# Supplementary Note: Single and Paired Mutations in a Helical Minibinder Against SlyX

One histidine stands out on the targeted surface of SlyX. It is the only one in the site, on a helical stretch where leucine, isoleucine and valine alternate with charged and polar residues. A binder for this surface has to cover the greasy side chains while finding partners for the charged ones around them.

The target was the SlyX protein from Opitutae, and the binder was a 90-residue minibinder built from helices. No binding was measured for this note: the structures and the outcomes alike were computed.

Target sequence: MKLPTMTDQAPNDEILASRITALERHVTEQDTEIYRLAQKVDALIKVAKDQKAQLAAIAELSSSSADEMPADEKPPHY

Starting binder sequence: VSEEESLSEILRELIERDIRFIEEILRDPELPSKMRKLYELQLRRLKEILRRLQKDPGVDFEEIRRILEELKKAKIKFYKAIIRLMREED

Here is the predicted structure of the unmutated complex.
């Protein structure tokens, strides 16, 4: 079960080009799969964080003593 | 099957494919010593990552994400080094 491989007996220039092409193909395939998986994982992390925020909101309802008057809470400066 | 298990399985298969690619390269007795060393180091790193995935059934999404970044950075650096050496050999 051997993948298509670079030819072992080709001239050095053709061997080098073939090896570079095979490496680039392998790297490109790996990058594509890693990217797709990272996108899926990021979406699932977001879902998990939203669930955690929901639980925190429930806990906040139980301890309303954090109801100080927030004056003017702006997002952090960039 | 949980989403963590599904993602872990996909990641495991991705790493195993990379391992097989490297093992095929290492079968070449004509592989230059410097290249062989780099491939062997990367193979060892990939096998260690695979072992971490198989050992921890409680791997969460954050750990999977962290492993993906570790893998991506290591692969880019490794392949650039190999391509550089191949070009130096003419």
């Amino acid at each position: 079960m051997k993948l298509p491989t670079m030819t072992d007996q080709a001239p050095n220039d053709e061997i080098l080009a073939s090896r570079i092409t095979a490496l680039e193909r392998h790297v490109t395939e790996q990058d594509t799969e890693i990217y797709r998986l990272a996108q899926k994982v990021d979406a699932l992390i977001k879902v998990a964080k939203d669930q955690k925020a929901q639980l925190a909101a429930i806990a906040e309802l139980s301890s309303s003593s954090a109801d100080e008057m927030p004056a003017d809470e702006k997002p952090p400066h960039y | 099957v949980s989403e963590e298990e599904s993602l872990s399985e996909i990641l495991r298969e991705l790493i195993e494919r990379d391992i097989r690619f490297i093992e095929e390269i290492l079968r070449d007795p004509e592989l230059p010593s410097k290249m062989r060393k780099l491939y062997e180091l990367q193979l060892r790193r990939l096998k260690e990552i695979l072992r971490r995935l198989q050992k921890d059934p409680g791997v969460d999404f954050e750990e999977i994400r962290r492993i993906l970044e570790e893998l991506k950075k290591a692969k880019i650096k490794f392949y650039k080094a190999i391509i550089r050496l191949m070009r130096e050999e003419d």

The histidine is H26 of the target. In the starting model, the binder's D18 made a hydrogen bond to it, and the binder's F21 packed against it and the target's L23. Helices 1 and 3 of the binder supplied most of the interface. Their leucines covered the target's L37, V41 and L44, while the binder's R17, D28 and R65 formed salt bridges with the target's E33, R19 and D42. Each design below was made from the running best at that point and compared with it.

## 1. L14Q

This design replaced a leucine in the middle of the binder's helix 1 with glutamine. The mutation was predicted to be strongly harmful, and the starting design remained the running best. L14 had packed against the target's Q30, E33 and I34. With Q14, the model no longer placed the binder reliably, so no new contacts can be read. A likely reason is polarity: glutamine is a poor replacement for a greasy side chain beside I34.

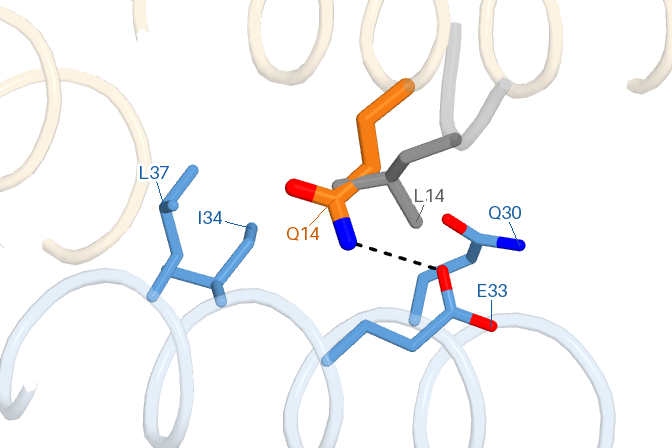
L14Q in close-up, with the old side chain in gray, the new one in orange and the target's Q30, E33, I34 and L37 in blue. Each close-up shows one of several predicted models, with close polar atoms joined by dashes; the description keeps to bonds found in a majority of the models.

## 2. R27A

R27 lay near the end of the binder's helix 1, and here it became alanine. The change was predicted to be harmless, with no gain to justify keeping it, so the running best was unchanged. Neither the arginine nor the alanine made a steady contact with the target. Removing a long, charged side chain probably cost nothing because the target was not using it.

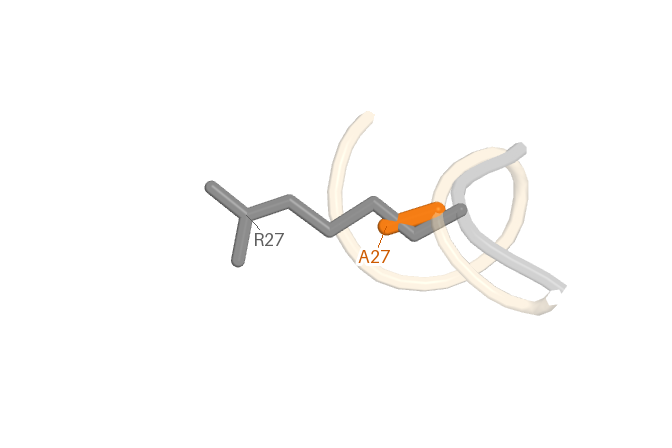
R27A in close-up, with no target residue close enough to be drawn.

## 3. F61L

In helix 3 of the binder, the aromatic F61 was exchanged for leucine. This was predicted to be helpful, and F61L was carried forward in the new running best. F61 had packed on the target's L44 and I45; L61 kept both and also reached V41. Elsewhere, the binder's L7 lost its own contact with V41. The inference is that a smaller, aliphatic side chain suits this aliphatic patch better than a flat ring.

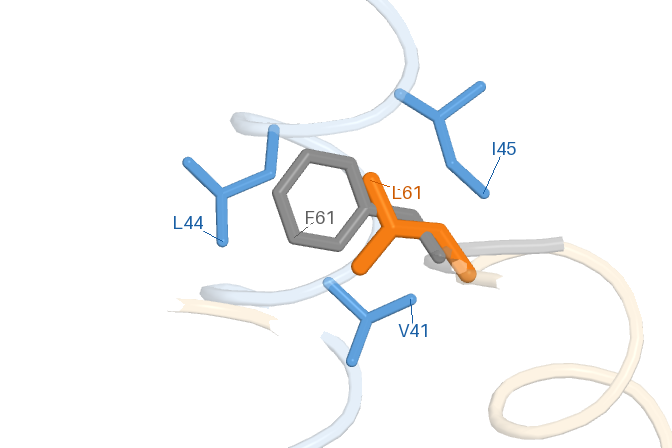
F61L in close-up, with the target's V41, L44 and I45.

## 4. L14F/Y79M

Two mutations were made together: L14 in helix 1 became phenylalanine, and Y79 in helix 3 became methionine. The pair was predicted to be strongly harmful and was dropped. F14 still packed on the target's Q30 and E33 and added I34, but the backbone hydrogen bond from position 14 to Q30 was gone. M79 kept L23 and V27 of the target while losing both its packing and its hydrogen bond with E24. Phenylalanine's extra bulk may have been a problem at position 14, but this design cannot separate the two changes.

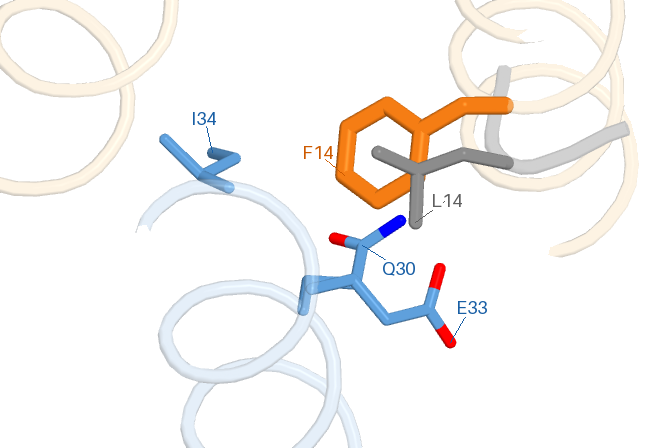
L14F in close-up, with the target's Q30, E33 and I34.

## 5. E89L

E89, close to the binder's C-terminal end in helix 3, was changed to leucine. The predicted effect was harmless, and the running best stood. Neither side chain held a steady contact with the target. Trading a charge for a greasy group probably made little difference here because the position lay outside the working interface.

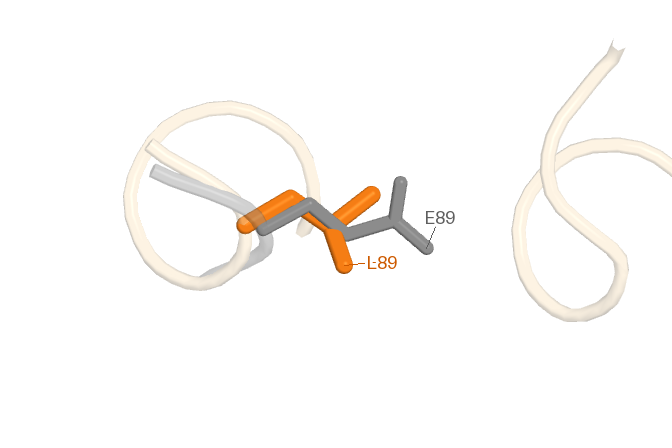
E89L in close-up, with no target residue close enough to be drawn.

## 6. M86A

This mutation shortened M86, in the last part of helix 3, to alanine. It was predicted to be helpful and was carried forward together with F61L. Both the methionine and the alanine packed on the target's L16 and I20, so the direct contacts hardly explain the gain. Around them, the binder's M35 picked up a contact with L16, while Y79 lost its hydrogen bond to E24. One possible reason is size: a small side chain may let the helix sit comfortably against L16 and I20.

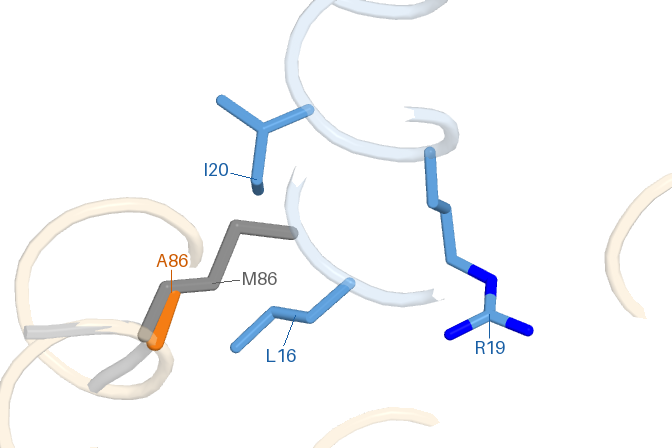
M86A in close-up, with the target's L16, R19 and I20.

## 7. F21Y/L61A

Here F21 in helix 1 gained a hydroxyl group by becoming tyrosine, and L61 in helix 3 was cut back to alanine. Together they were predicted to be strongly harmful, and neither was kept. F21 had packed on the target's A22, L23 and H26, but Y21 held only H26. A61 kept L44 and I45 and lost V41. The binder's L68 also let go of I34, although L7 gained V41 and Y79 regained its hydrogen bond to E24. Lost greasy contact at both positions is a reasonable explanation, but the share of each mutation is unknown.

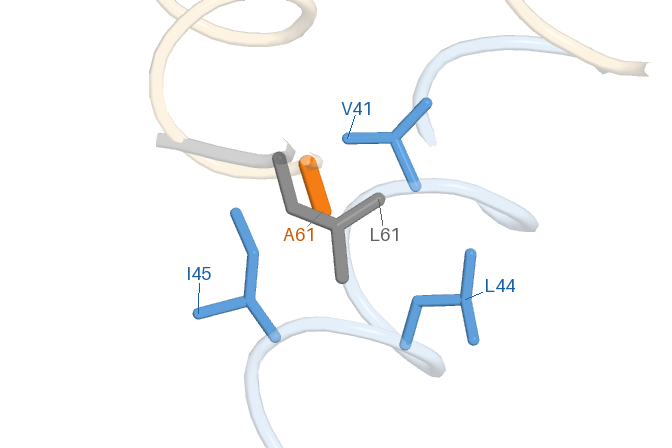
L61A in close-up, with the target's V41, L44 and I45.

## 8. I10E/K75L

One mutation put a charge into helix 1, turning I10 into glutamate; the other took a charge out of helix 3, turning K75 into leucine. The pair was predicted to be helpful, and both changes joined the running best. E10 kept I10's packing on the target's L37 and added salt bridges with R36 and K40. L75 kept V27 and Q30 and added D31. Nearby, the binder's K72 formed a salt bridge with D31 and Y79 regained its hydrogen bond to E24, while R17 lost its salt bridge with E33 and M35 lost L16. Leucine's greasy character beside V27 may have contributed, but the two mutations were not tested apart.

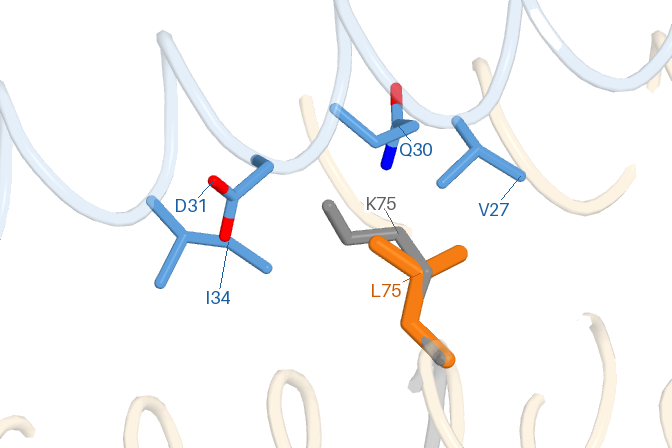
K75L in close-up, with the target's V27, Q30, D31 and I34.

## 9. V1S/I25T

The binder's first residue, V1, became serine, and I25 in helix 1 became threonine. This double change was predicted to be harmless, so the running best carried on without it. Neither original residue had touched the target steadily. S1 did not either, whereas T25 packed on the target's R19. The binder's D28 also packed on R19, and M35 regained L16. These extra contacts brought no predicted benefit, and the model does not show why.

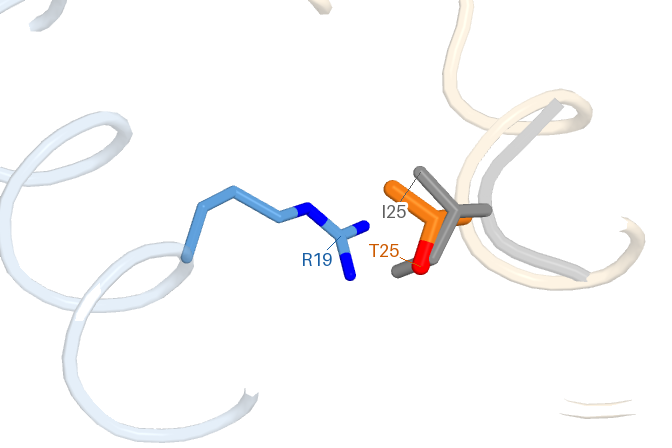
I25T in close-up, with the target's R19.

## 10. L14I

Position 14 of helix 1 was revisited, this time with isoleucine in place of leucine. The swap was predicted to be harmless, and leucine stayed in the running best. I14 kept the backbone hydrogen bond to the target's Q30 and the packing on E33 and I34, and it added L37. The binder's L7 also gained L37. The two side chains are equally greasy and similar in size, which probably explains why they were interchangeable.

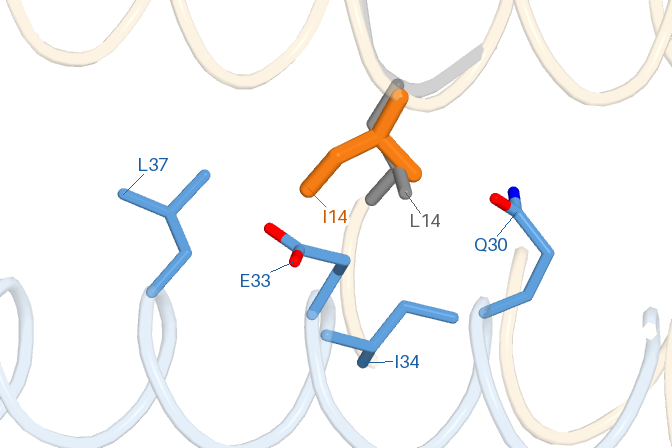
L14I in close-up, with the target's Q30, E33, I34 and L37.

## 11. L14I/R65K

This design combined isoleucine at position 14 with a second mutation in helix 3, R65 to lysine. Compared with the running best, the pair was predicted to be harmless, and neither change was adopted. I14 again kept its contacts with Q30, E33 and I34 of the target and added L37. K65 held the salt bridge with D42 but lost the packing on V41, and the binder's L61 lost V41 as well. Lysine and arginine are both positively charged, which probably matters most opposite D42.

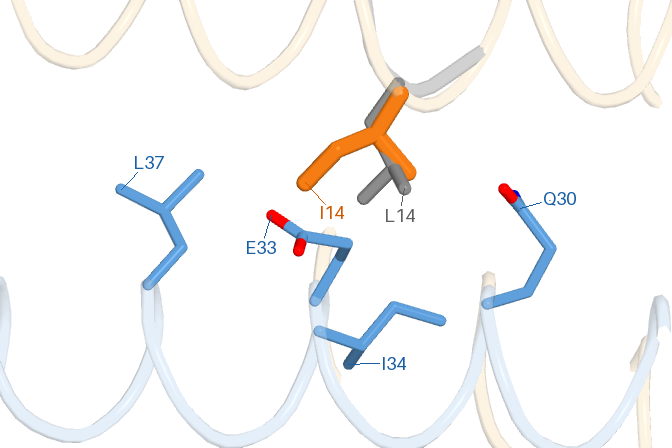
L14I, from the design that also carried R65K, in close-up with the target's Q30, E33, I34 and L37.

## 12. F21M/D90V

F21 in helix 1 became methionine, and D90, the binder's last residue, became valine. The combination was predicted to be harmful, and the running best was kept. M21 packed only on the target's H26, giving up A22 and L23. V90 removed a negative charge that had sat close to the target's D13. Farther away, L14 lost its backbone hydrogen bond to Q30, Y79 lost L23 and I83 lost I20, while L71 gained I34. Losing the aromatic ring is a plausible cause, but D90V changed at the same time.

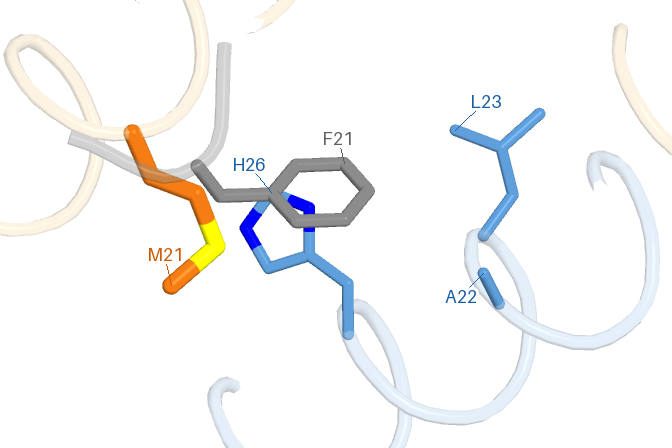
F21M in close-up, with the target's A22, L23 and H26.

## 13. K72R

Lysine 72, in helix 3 of the binder, was replaced by arginine. The mutation was predicted to be harmless, so K72 remained. The lysine had formed a salt bridge with the target's D31; the arginine gave that up and packed on I34 instead. With the positive charge retained and one contact traded for another, a nearly unchanged result is unsurprising.

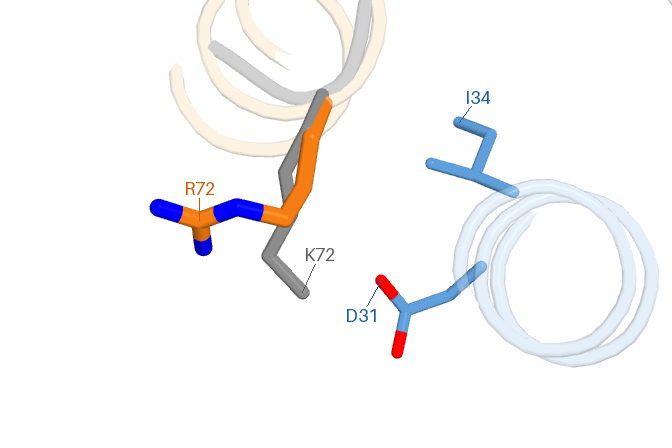
K72R in close-up, with the target's D31 and I34.

## 14. L14Y

In this design, position 14 of helix 1 received a tyrosine. It was predicted to be strongly harmful and was not carried forward. Y14 made more contacts of its own, with a hydrogen bond to the target's Q30 and packing on Q30, E33, I34 and L37. Its neighbors lost ground, however: F21 dropped A22 and L23, and D18 no longer packed on H26. Y39, L68 and L71 gained contacts with L23, V41 and I34 respectively. The large ring probably disturbed the surrounding fit more than its own contacts repaid.

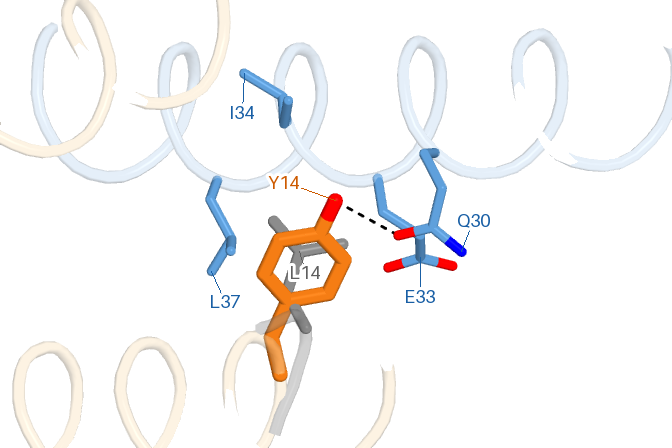
L14Y in close-up, with the target's Q30, E33, I34 and L37.

## 15. E62D

E62 of helix 3 was shortened to aspartate, one carbon smaller with the same charge. The result was predicted to be harmless, and the running best did not change. Both side chains only grazed the target's I45. A charged group has little to offer a greasy isoleucine, so its exact length was probably unimportant.

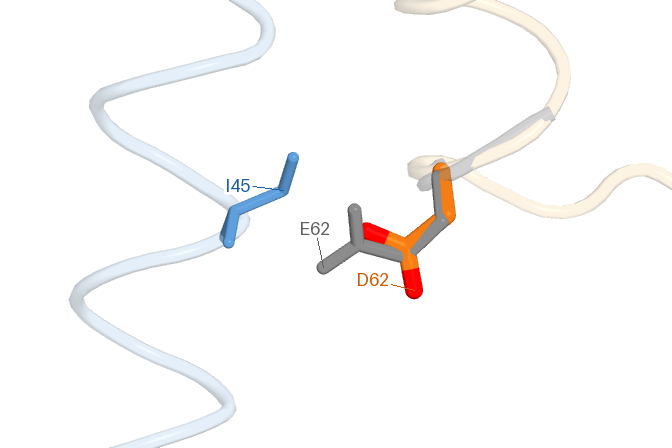
E62D in close-up, with the target's I45.

## 16. E10K

The glutamate at position 10 of helix 1 was reversed in charge to lysine. Even so, the mutation was predicted to be harmless, and E10 stayed in the running best. E10 had formed salt bridges with the target's R36 and K40; K10 lost both and kept only the packing on L37. That remaining contact may be enough, which suggests that the salt bridges added little to predicted binding.

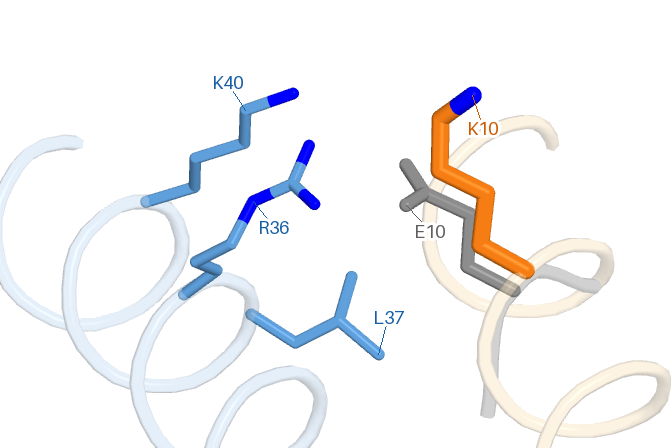
E10K in close-up, with the target's R36, L37 and K40.

## 17. E3P

Near the start of helix 1, E3 was changed to proline. The design was predicted to be harmless, leaving the running best in place. E3 had packed on the target's L44, and P3 made only a loose contact there. The position lies at the edge of the interface, so a weaker touch probably cost little.

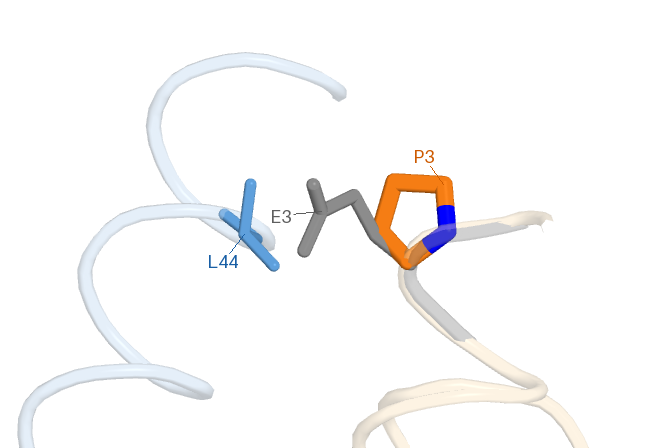
E3P in close-up, with the target's L44.

## 18. Y79F

Y79 in helix 3 lost its hydroxyl group on becoming phenylalanine. This was predicted to be harmless, and the tyrosine was retained. F79 kept the packing on the target's L23, E24 and V27 but not the hydrogen bond to E24. The aromatic ring probably does most of the work here, with the hydrogen bond adding little.

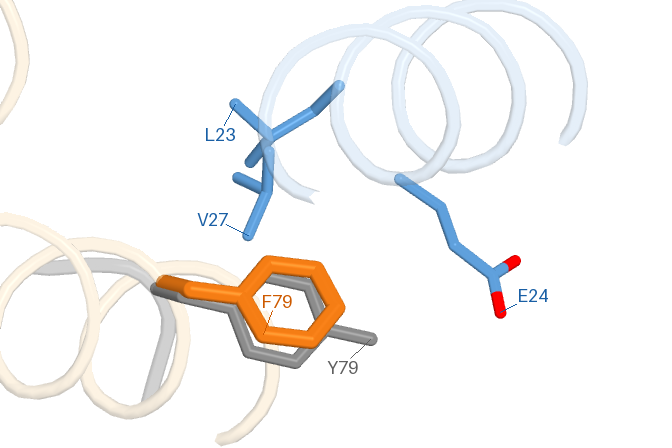
Y79F in close-up, with the target's L23, E24 and V27.

## Overall best design

The best design carried F61L, M86A, I10E and K75L, and was predicted to be far better than the starting design.

Final binder sequence: VSEEESLSEELRELIERDIRFIEEILRDPELPSKMRKLYELQLRRLKEILRRLQKDPGVDLEEIRRILEELKKALIKFYKAIIRLAREED

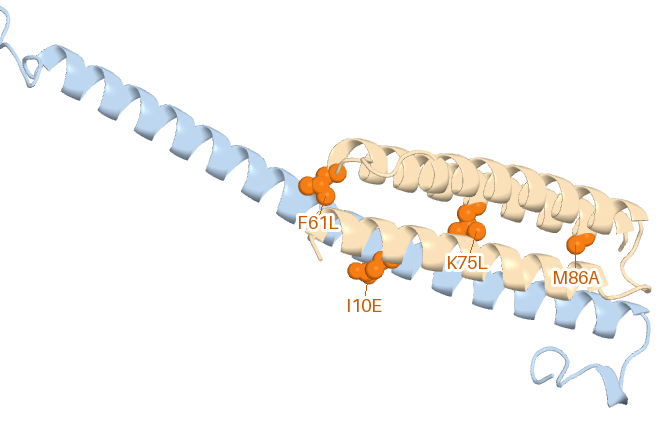
The whole final complex, with the target in pale blue, the binder in pale orange and the side chains that differ from the start as orange spheres.

## What this target wants from a binder

The predictions favor two binder helices that lay greasy side chains along the target's L16, I20, L23, V27, I34, L37, V41 and L44, with charged residues at the margins.

Position 14 was the most sensitive one tested. It favored a medium-sized aliphatic side chain, either leucine or isoleucine. Glutamine and tyrosine were each strongly harmful alone, and phenylalanine failed in a pair, so polar and bulky aromatic groups are best avoided there.

At position 61, leucine was preferred to phenylalanine against V41, L44 and I45. Alanine may be too small, though it was tested only alongside F21Y. At position 86, beside L16 and I20, alanine was preferred to methionine. Position 21 probably wants phenylalanine against A22, L23 and H26, since both designs that replaced it did worse, but each carried a second mutation. Position 79 appears to need its aromatic ring more than its hydroxyl group.

Leucine at 75 and glutamate at 10 arrived together, so their separate value is unknown. Because lysine was tolerated at position 10, salt bridges to R36 and K40 do not seem essential. Positions 65 and 72, near D42 and D31, accepted either lysine or arginine, with R65K tested only alongside L14I. A positive charge is the sensible choice at both, though its removal was never tried.

Mutations at 3, 27, 62 and 89 changed little, so the predictions favor spending effort on the central greasy contacts first. New contacts alone were a poor guide: tyrosine at position 14 gained several and still did far worse.